Biochemist: The target is a MobC family plasmid mobilization relaxosome protein from Ruminococcus sp., possibly one domain of it.
Target: MPMAKDTVERKIYFDRKEWNEVCRRAEITGKKPNKFVREMAVFGEVKYYDISAYLSLVYDLRSIGENVNQIAKVANSTKSVYEKDVMDLKTELKKLEGVFENYFKELEYVPIE
Starting binder, the first reference: SFFSADMFDEMLAKADELLDKYGEANITIEGIFYLKNLPGKKFRPRMTWNFSRINGEVVLSKLDISLEPIDIQ

Predicted structure:
């Protein structure tokens, strides 16, 4: 946090099974459990909709990003761009395109440099 | 669409210009939209694409993807 903090500390108790489920869900999103809980609570009526679609989407996006970054890491470390690397990248980009086409309804696109 | 494979070619062309002019190229794309299965809730996808030049070719060096819910009161 780059600014001075204005925060409140609260104790919240979970059953062990509840906390295990929180941790499982947080892991899917790649977030620490405390951060996950705060974000879910701040966004309101989370419990009124099926979050499984959201979690599945987050998993798919993370997987694609990791695969792309692995391809880029090899190219950068070897200072070489191989034909297979280009083909693998194109495959991941088509997957990324499919994720947005399949999961999202209506979006506003704004490229930012 | 928020992203298509054709947009990547446009980003490569823009990255080429940025690398020539500044020696670095970062492109961020973000938007606001609903999930098909969660109507009434907005999400902000954000992608940051970093490019470099290897042997004269512009290549993607890193991609950061995030998806954050947006508070809608």
């Amino acid at each position: 946090m780059p600014m001075a903090k204005d925060t409140v500390e609260r104790k919240i108790y979970f059953d062990r099974k509840e906390w295990n489920e929180v941790c499982r869900r947080a892991e899917i999103t790649g977030k620490k459990p405390n951060k996950f809980v705060r974000e879910m609570a701040v966004f309101g009526e989370v419990k009124y909709y099926d979050i499984s679609a959201y979690l599945s989407l987050v998993y798919d996006l993370r997987s694609i990003g990791e695969n792309v970054n692995q391809i880029a890491k090899v190219a950068n470390s070897t200072k070489s761009v191989y034909e297979k690397d280009v083909m693998d990248l194109k495959t991941e980009l088509k997957k990324l395109e499919g994720v947005f086409e399949n999961y999202f309804k209506e979006l506003e696109y704004v490229p930012i440099e | 669409s928020f992203f298509s494979a054709d947009m990547f070619d446009e980003m490569l062309a823009k990255a080429d210009e940025l690398l020539d002019k500044y020696g670095e190229a970062n492109i961020t794309i973000e938007g606001i939209f609903y999930l098909k299965n969660l109507p009434g809730k907005k999400f902000r996808p954000r992608m940051t694409w970093n490019f470099s030049r290897i042997n004269g070719e512009v290549v993607l060096s890193k991609l950061d993807i995030s998806l954050e819910p947006i508070d809608i009161q």
Both the structures and the verdicts on binding here are computed, not measured. First mutant: F3H + F8G + E30Y + P45I, with changes in the N-terminal loop, the first helix and two strands. How does it fare?

Structural biologist: It is expected to be a much weaker binder, and the reference stays. In the reference, binder Phe3 lies against target Leu96, Glu97 and Phe100, Phe8 covers target Leu89 and Leu93, and Glu30 touches target Ile112. Pro45 has no steady contact. The mutant can't be placed on the target with confidence, so its new contacts are unknown. A likely factor is the loss of two greasy aromatic side chains from a greasy surface, though the four mutations can't be separated.

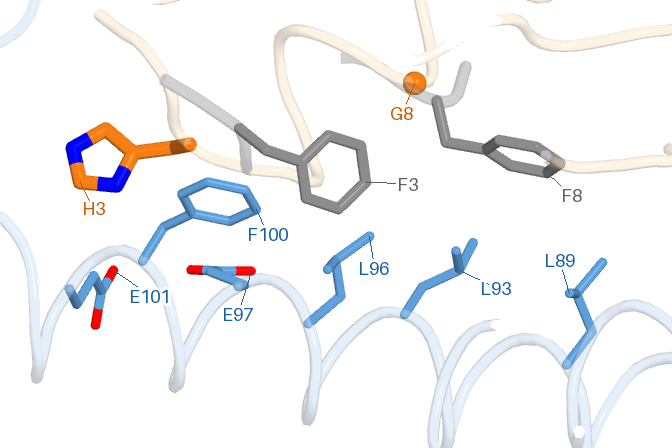
F3H and F8G laid onto the earlier design's pose, with the old side chains gray, the new ones orange and target residues including Leu89, Leu93, Leu96 and Phe100 blue. Dashes in these pictures mark polar contacts in a single prediction; only those that persist from model to model count as bonds in the text.

Biochemist: Next is E30D + K36D + P45L + L67I: a shortened acid, a reversed charge and two changes among aliphatic or ring side chains. What is predicted?

Structural biologist: Binding is predicted to be badly impaired, so the reference is unchanged. Binder Glu30 had rested on target Ile112, Lys36 on target Lys105, and Leu67, in the third strand, on target Tyr54, Leu57 and Leu61. Again no trustworthy placement emerges. Lys36 had a lysine for a neighbor, so charge repulsion there offers no simple explanation, and the contacts don't single out a culprit.

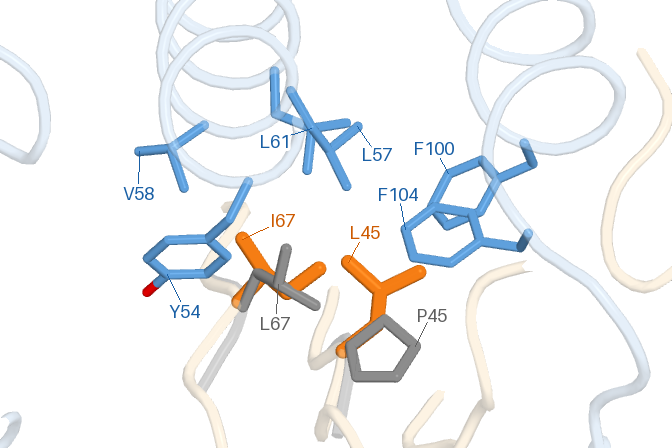
L67I and P45L laid onto the earlier design's pose, near target Tyr54, Leu57, Leu61, Phe100 and Phe104.

Biochemist: D71E lengthens an acidic side chain by one carbon in the C-terminal loop. Does that matter?

Structural biologist: Hardly: the mutant is expected to bind about as well as the reference, which is kept. Binder Asp71 has no steady partner, and Glu71 only grazes target Phe43. Elsewhere, binder Tyr34 picks up a contact with target Glu106. The charge is the same and the site is peripheral, which probably explains the small effect.

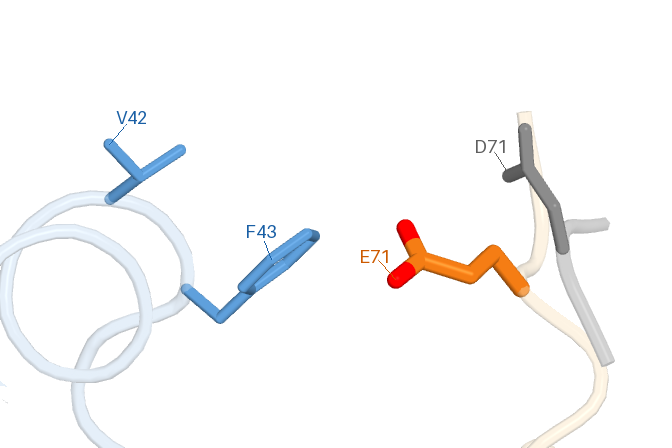
D71E, with target Val42 and Phe43 drawn.

Biochemist: F33L + L38I + K41R + L63K touches two strands and the loop between the first two. The outcome?

Structural biologist: This mutant is predicted to be a far weaker binder and is not carried forward. In the reference, binder Phe33 sits among target Phe100, Phe104 and Leu107. Leu38 and Lys41 both lean on target Tyr49. Leu63 packs against target Val68, and its backbone hydrogen-bonds to target Asn69. No reliable pose shows what replaces these contacts. Putting a charged lysine beside Val68 may be costly, but the other three mutations could contribute too.

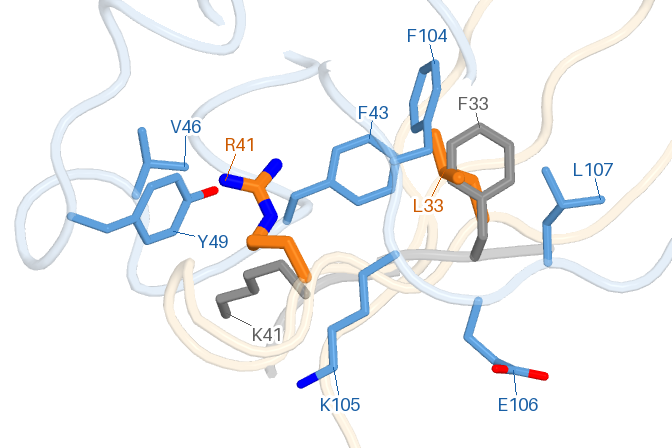
F33L and K41R laid onto the earlier design's pose, near target Tyr49, Phe104, Lys105 and Leu107.

Biochemist: K62W exchanges a charged side chain for a large aromatic one in the third strand. What follows?

Structural biologist: The mutant is expected to be a stronger binder, and K62W enters the reference. Being a lone mutation, it earns the credit, yet its own contacts don't explain why: both Lys62 and Trp62 merely brush target Asn69 and Ala72. Elsewhere, binder Ala5 gains target Leu93, Tyr34 gains Leu107 and Leu35 gains Tyr103, while Phe3 loses Phe100 and Phe33 loses Leu107.

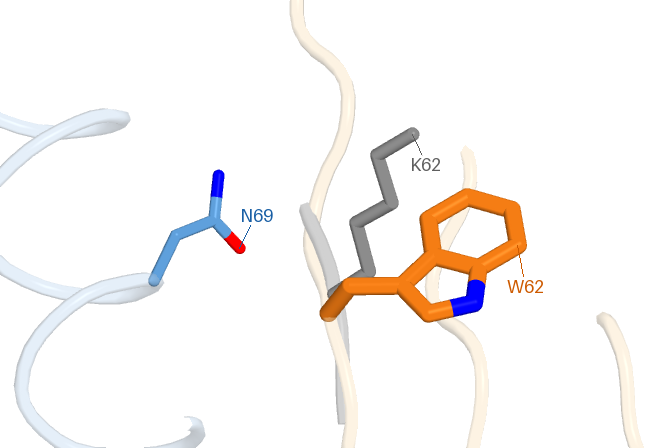
K62W, with target Asn69 drawn.

Biochemist: With Trp62 in place, T28K puts a long, positive side chain at the start of the first strand. How does it compare?

Structural biologist: It is predicted to impair binding, so Thr28 remains. Binder Thr28 lightly touches target Ile112 and Glu113; Lys28 has no steady contact. Three neighboring contacts also vanish: binder Phe2 with target Tyr109, Glu30 with Ile112, and Lys42 with Leu107. Lysine's charge might have suited Glu113, but the model shows no such pairing.

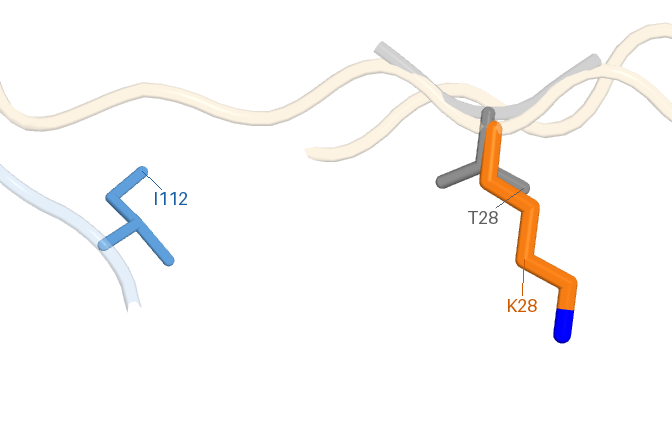
T28K, with target Ile112 drawn.

Biochemist: Now I29V + N37S + F43M + S61D, spread over three strands and a loop. Stronger or weaker?

Structural biologist: Weaker, according to the prediction, and the reference holds. Binder Ile29 packs on target Tyr109, whereas Val29 only skims Val110 and Ile112. Position 37 stays marginal, near target Asp50, as does position 61, near Ala72 and Asn76. Met43 keeps target Tyr54 and adds Phe104. Contacts from binder Leu35 to target Tyr103, Lys42 to Leu107 and Pro45 to Phe104 are lost. Valine's smaller size may explain part of this, but the mutations came together.

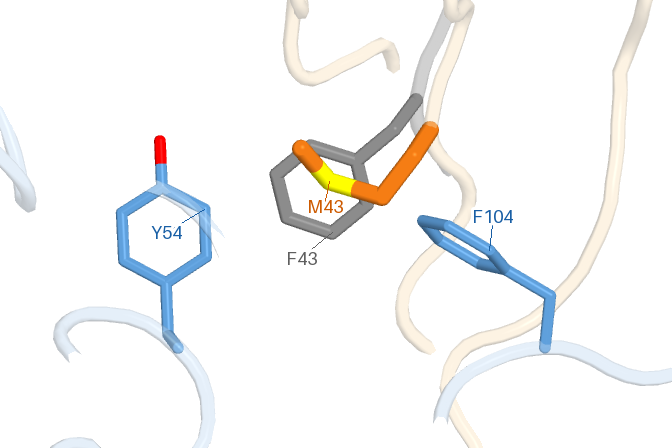
F43M, with target Tyr54 and Phe104 drawn.

Biochemist: I32S + P39K + S61Y + W62K changes the middle of the first strand, a loop and two neighbors in the third strand, with position 62 returning to lysine. What is the verdict?

Structural biologist: A much weaker binder is expected, and all four mutations are dropped. Binder Ile32 pairs backbone to backbone with target Glu108; Ser32 loses that pairing and just grazes Tyr109. Tyr34 also loses its backbone pairing with target Lys105. Lys39, Tyr61 and Lys62 make only slight contacts. New packing by binder Leu38, Leu60 and Ile65 doesn't compensate. The lost strand pairing probably matters, though no single mutation can be blamed.

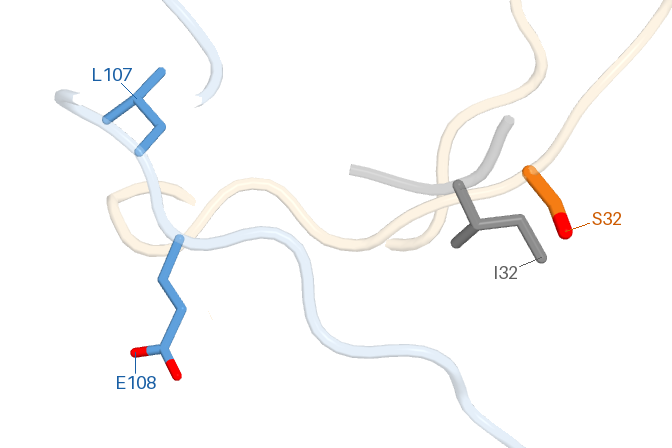
I32S, with target Leu107 and Glu108 drawn.

Biochemist: A5L + F8Y + L35K + F43Y alters two helix positions and two strand positions. Where does that lead?

Structural biologist: To a predicted improvement in binding; all four join Trp62 in the reference. Leu5 keeps Ala5's partners, target Leu93 and Lys94, and the backbone hydrogen bond to Glu97. Tyr8 holds Leu93 but exchanges Leu89 for Lys90. Lys35 gives up packing on target Tyr54, Leu57, Tyr103 and Phe104, and now brushes Glu106 and Leu107. Tyr43 keeps Tyr54 and adds Phe104 and Leu107. The whole pose shifts, moving binder Ile32's backbone pairing from target Glu108 to Val110. Lysine's charge may suit nearby Glu106, but the gain belongs to the set.

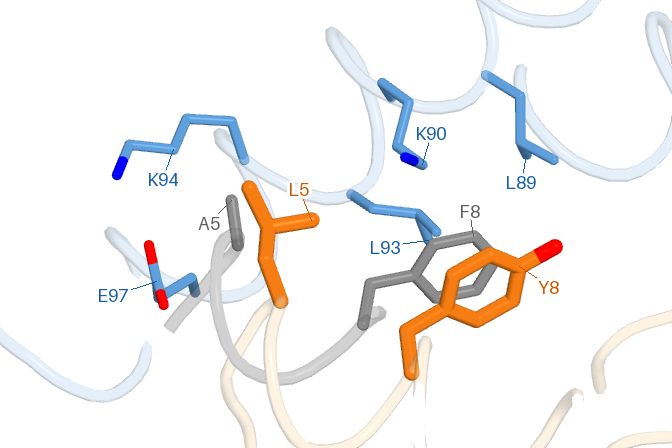
A5L and F8Y, with target Leu89, Lys90, Leu93, Lys94 and Glu97 drawn.

Biochemist: On that background, G31A + F33Y + M47F + E57M adds mostly bulk, plus one hydroxyl. The result?

Structural biologist: The mutant is predicted to bind less well, and the reference stands. Locally the contacts look richer: Ala31 packs on target Tyr109, Phe47 on Leu96 and Phe100, and Met57 on Val81, while Tyr33 keeps all of Phe33's partners. But binder Leu67 loses its packing on target Tyr54 and its backbone hydrogen bond there, and Ile65 lets go of Leu96. Those distant losses may outweigh the gains; the new contacts alone would not suggest this outcome.

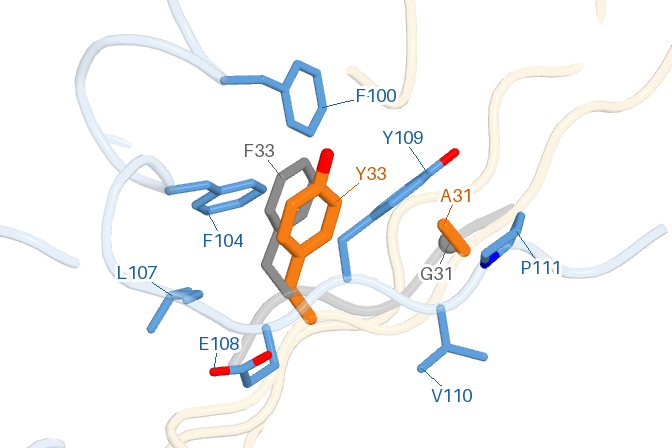
F33Y and G31A, with target Phe100, Phe104, Leu107 and Tyr109 among the residues drawn.

Biochemist: W49F trims one aromatic side chain to a smaller one in the second strand. Any effect?

Structural biologist: Essentially none is predicted, and Trp49 stays for now. Trp49 packs on target Leu93 and Leu96; Phe49 only touches Leu93 lightly. Binder Met47 gains Leu96 and Phe100, and Arg44 gains Ile112, while Leu5 loses its backbone hydrogen bond to Glu97, Phe33 loses Phe100 and Leu67 loses Phe104. Gains and losses may roughly cancel.

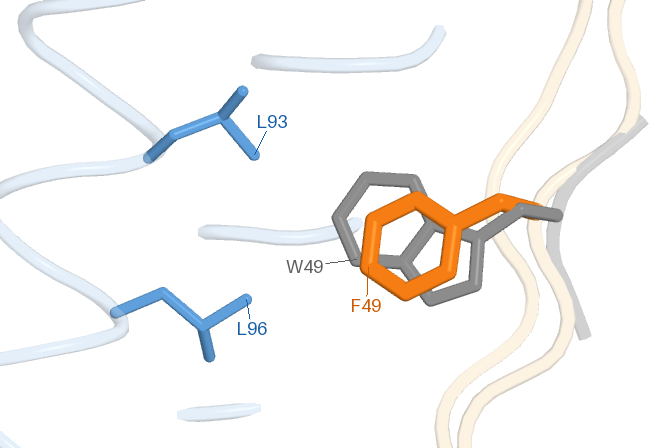
W49F, with target Leu93 and Leu96 drawn.

Biochemist: Y34W + M47W + W49F + P69E brings two tryptophans, the same change at 49, and an acid in the third strand. How does this one do?

Structural biologist: It is expected to be a stronger binder, and all four mutations are carried forward. Trp34 keeps the backbone pairing with target Glu108 and the packing on Glu108 and Val110, but loses a further hydrogen bond to Glu108. Trp47 reaches target Leu61, Leu96, Val99 and Phe100, where Met47 only grazed Leu96. Glu69 keeps Tyr54 and adds packing and a hydrogen bond to Tyr49. Binder Lys35 now packs on target Tyr48 and Lys105, and its side chain hydrogen-bonds to Lys105's backbone. Since W49F alone is neutral, the gain probably comes from the others, perhaps partly from Trp47's larger greasy surface.

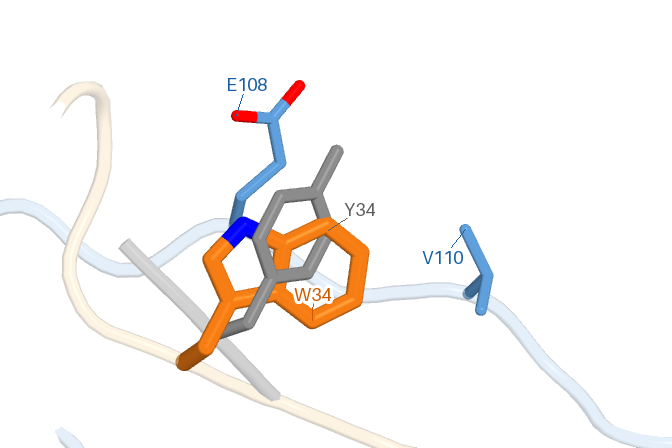
Y34W, with target Glu108 and Val110 drawn.

Biochemist: S1F + F2Y + L5F + K36H places more aromatic character at the N-terminus and changes a basic loop residue. What is expected?

Structural biologist: A much weaker binder, so the reference is retained. There, binder Ser1 skims target Tyr109, Phe2 packs on Phe100 and Tyr109, and Leu5 packs on Leu93 and Lys94 with its backbone bonded to Glu97. Lys36 pairs through its backbone with target Glu106 and packs on Glu106 and Glu108. The mutant has no dependable pose. Histidine is usually less positively charged than lysine, which may suit those two acids less, but the cause can't be isolated.

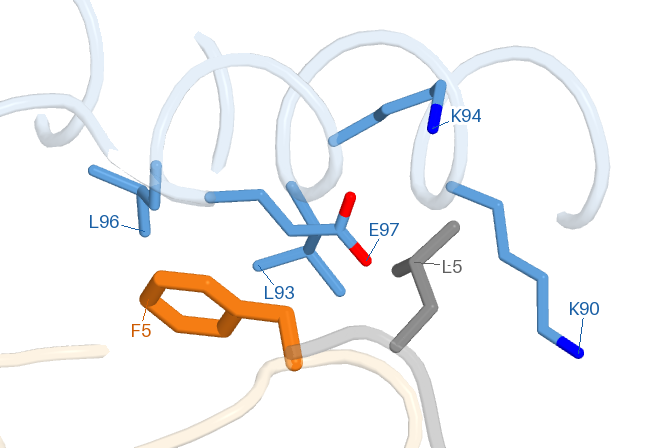
L5F laid onto the earlier design's pose, near target Lys90, Leu93, Lys94, Leu96 and Glu97.

Biochemist: I32Y + W34I + W47I + W62D replaces three tryptophans and enlarges position 32. What does the model say?

Structural biologist: Binding is predicted to suffer severely, and the mutations are discarded. Tyr32 retains the backbone pairing with target Val110 and the packing on Ile112. Ile34 keeps its pairing with Glu108 but packs only on Val110. Ile47 loses Leu61 and Val99. Asp62 actually gains a hydrogen bond to target Asn69. Meanwhile, binder Glu30 loses its backbone pairing with Ile112, and Lys35 its hydrogen bond to Lys105. Isoleucine's smaller surface at 34 and 47 is a plausible contributor.

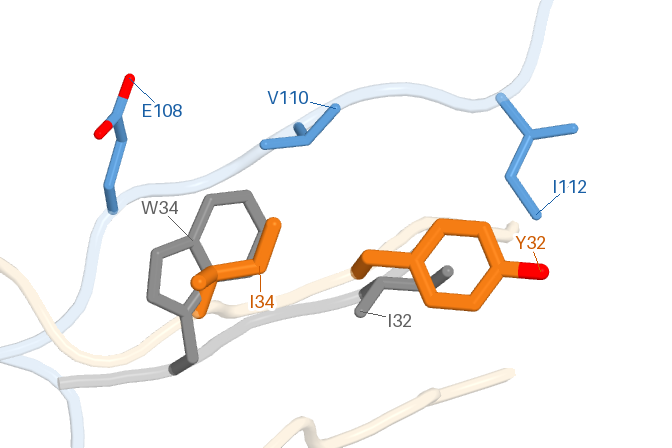
I32Y and W34I, with target Glu108, Val110 and Ile112 drawn.

Biochemist: L5E + Y8F + K35P + G40A changes two helix positions, a strand position and a loop glycine. Its fate?

Structural biologist: It is expected to be a far weaker binder; the reference is untouched. The contacts at stake are binder Leu5 with target Leu93, Lys94 and Glu97, Tyr8 with Lys90 and Leu93, Lys35 with Tyr48 and Lys105, and Gly40's light touch on Lys47 and Tyr48. No confident arrangement replaces them. Glu5 would bring negative charge near target Glu97 and Leu93, a likely but unproven handicap.

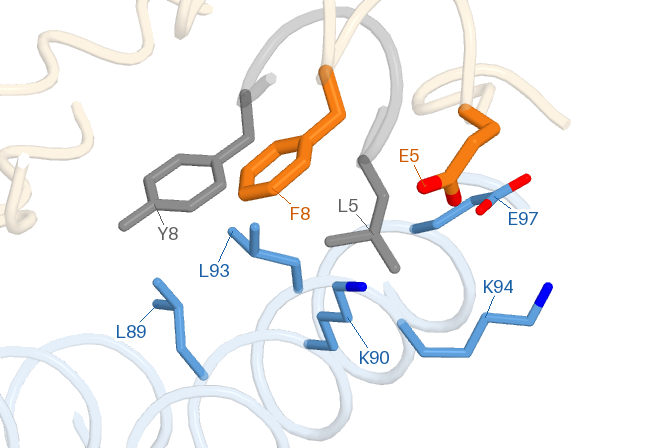
L5E and Y8F, with target Leu89, Lys90, Leu93, Lys94 and Glu97 drawn.

Biochemist: And L5Y + E30Q + I32L + I65V, mostly modest changes in size or charge?

Structural biologist: This too is predicted to impair binding greatly, and it is set aside. Binder Glu30 and Ile32 pair through their backbones with target Ile112 and Val110, and both pack on Ile112. Ile65 packs on target Leu61 and Leu96, while Leu5 has the contacts already described. The mutant's pose is too uncertain to show which are lost, so the contacts leave the size of the drop unexplained.

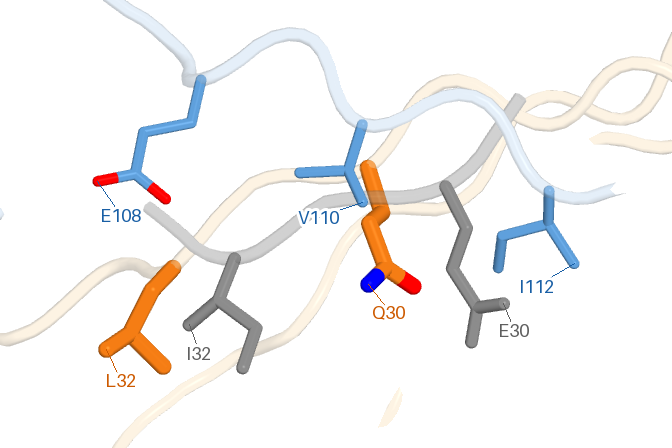
E30Q and I32L, with target Glu108, Val110 and Ile112 drawn.

Biochemist: Which design is the overall best, then?

Structural biologist: The reference carrying K62W, A5L + F8Y + L35K + F43Y and Y34W + M47W + W49F + P69E. It is predicted to bind much more strongly than the starting design.
Best design: SFFSLDMYDEMLAKADELLDKYGEANITIEGIFWKKNLPGKKYRPRWTFNFSRINGEVVLSWLDISLEEIDIQ

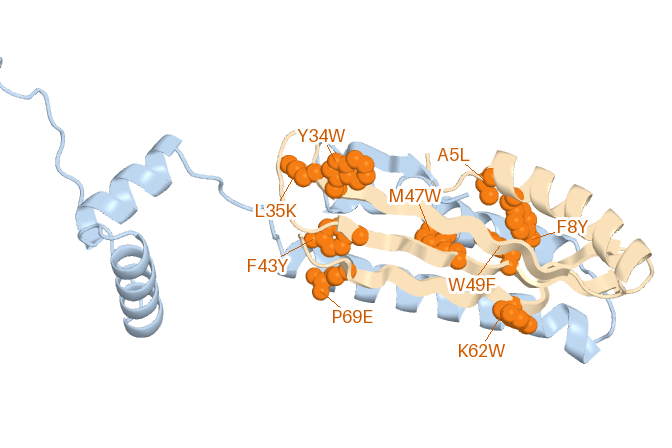
The whole final complex, with the target pale blue, the binder pale orange and the side chains that differ from the start as orange spheres.

Biochemist: What does this target want from a binder?

Structural biologist: The predictions favor greasy and aromatic side chains over the target's helices. Phe2, Phe3, Leu5, Tyr8, Phe33, Tyr43 and Trp47 cover a surface that includes Leu93, Leu96, Phe100 and Phe104, and Leu63, Ile65 and Leu67 extend it past Leu61 and Val68. Every departure from phenylalanine at 33, or from these third-strand residues, sits in a losing set, but always with other mutations.

The binder's first strand should pair with the target's strand from Glu106 to Ile112. Glu30, Ile32 and Trp34 do this in the best design, and every replacement tried at 30 or 32 belongs to a weaker predicted binder. Lysine is favored at 35 and 36, near Glu106, and glutamate at 69, beside Tyr49, though none of these was tested alone.

The firmest lessons come from single mutations: tryptophan helps at 62 for reasons the contacts don't reveal, lysine hurts at 28, and D71E and W49F change little. What the predictions advise against is charge or lost bulk in the greasy center, with glycine at 8, glutamate at 5 and lysine at 63 as likely but unisolated examples. More contacts alone are no guarantee, as G31A + F33Y + M47F + E57M shows.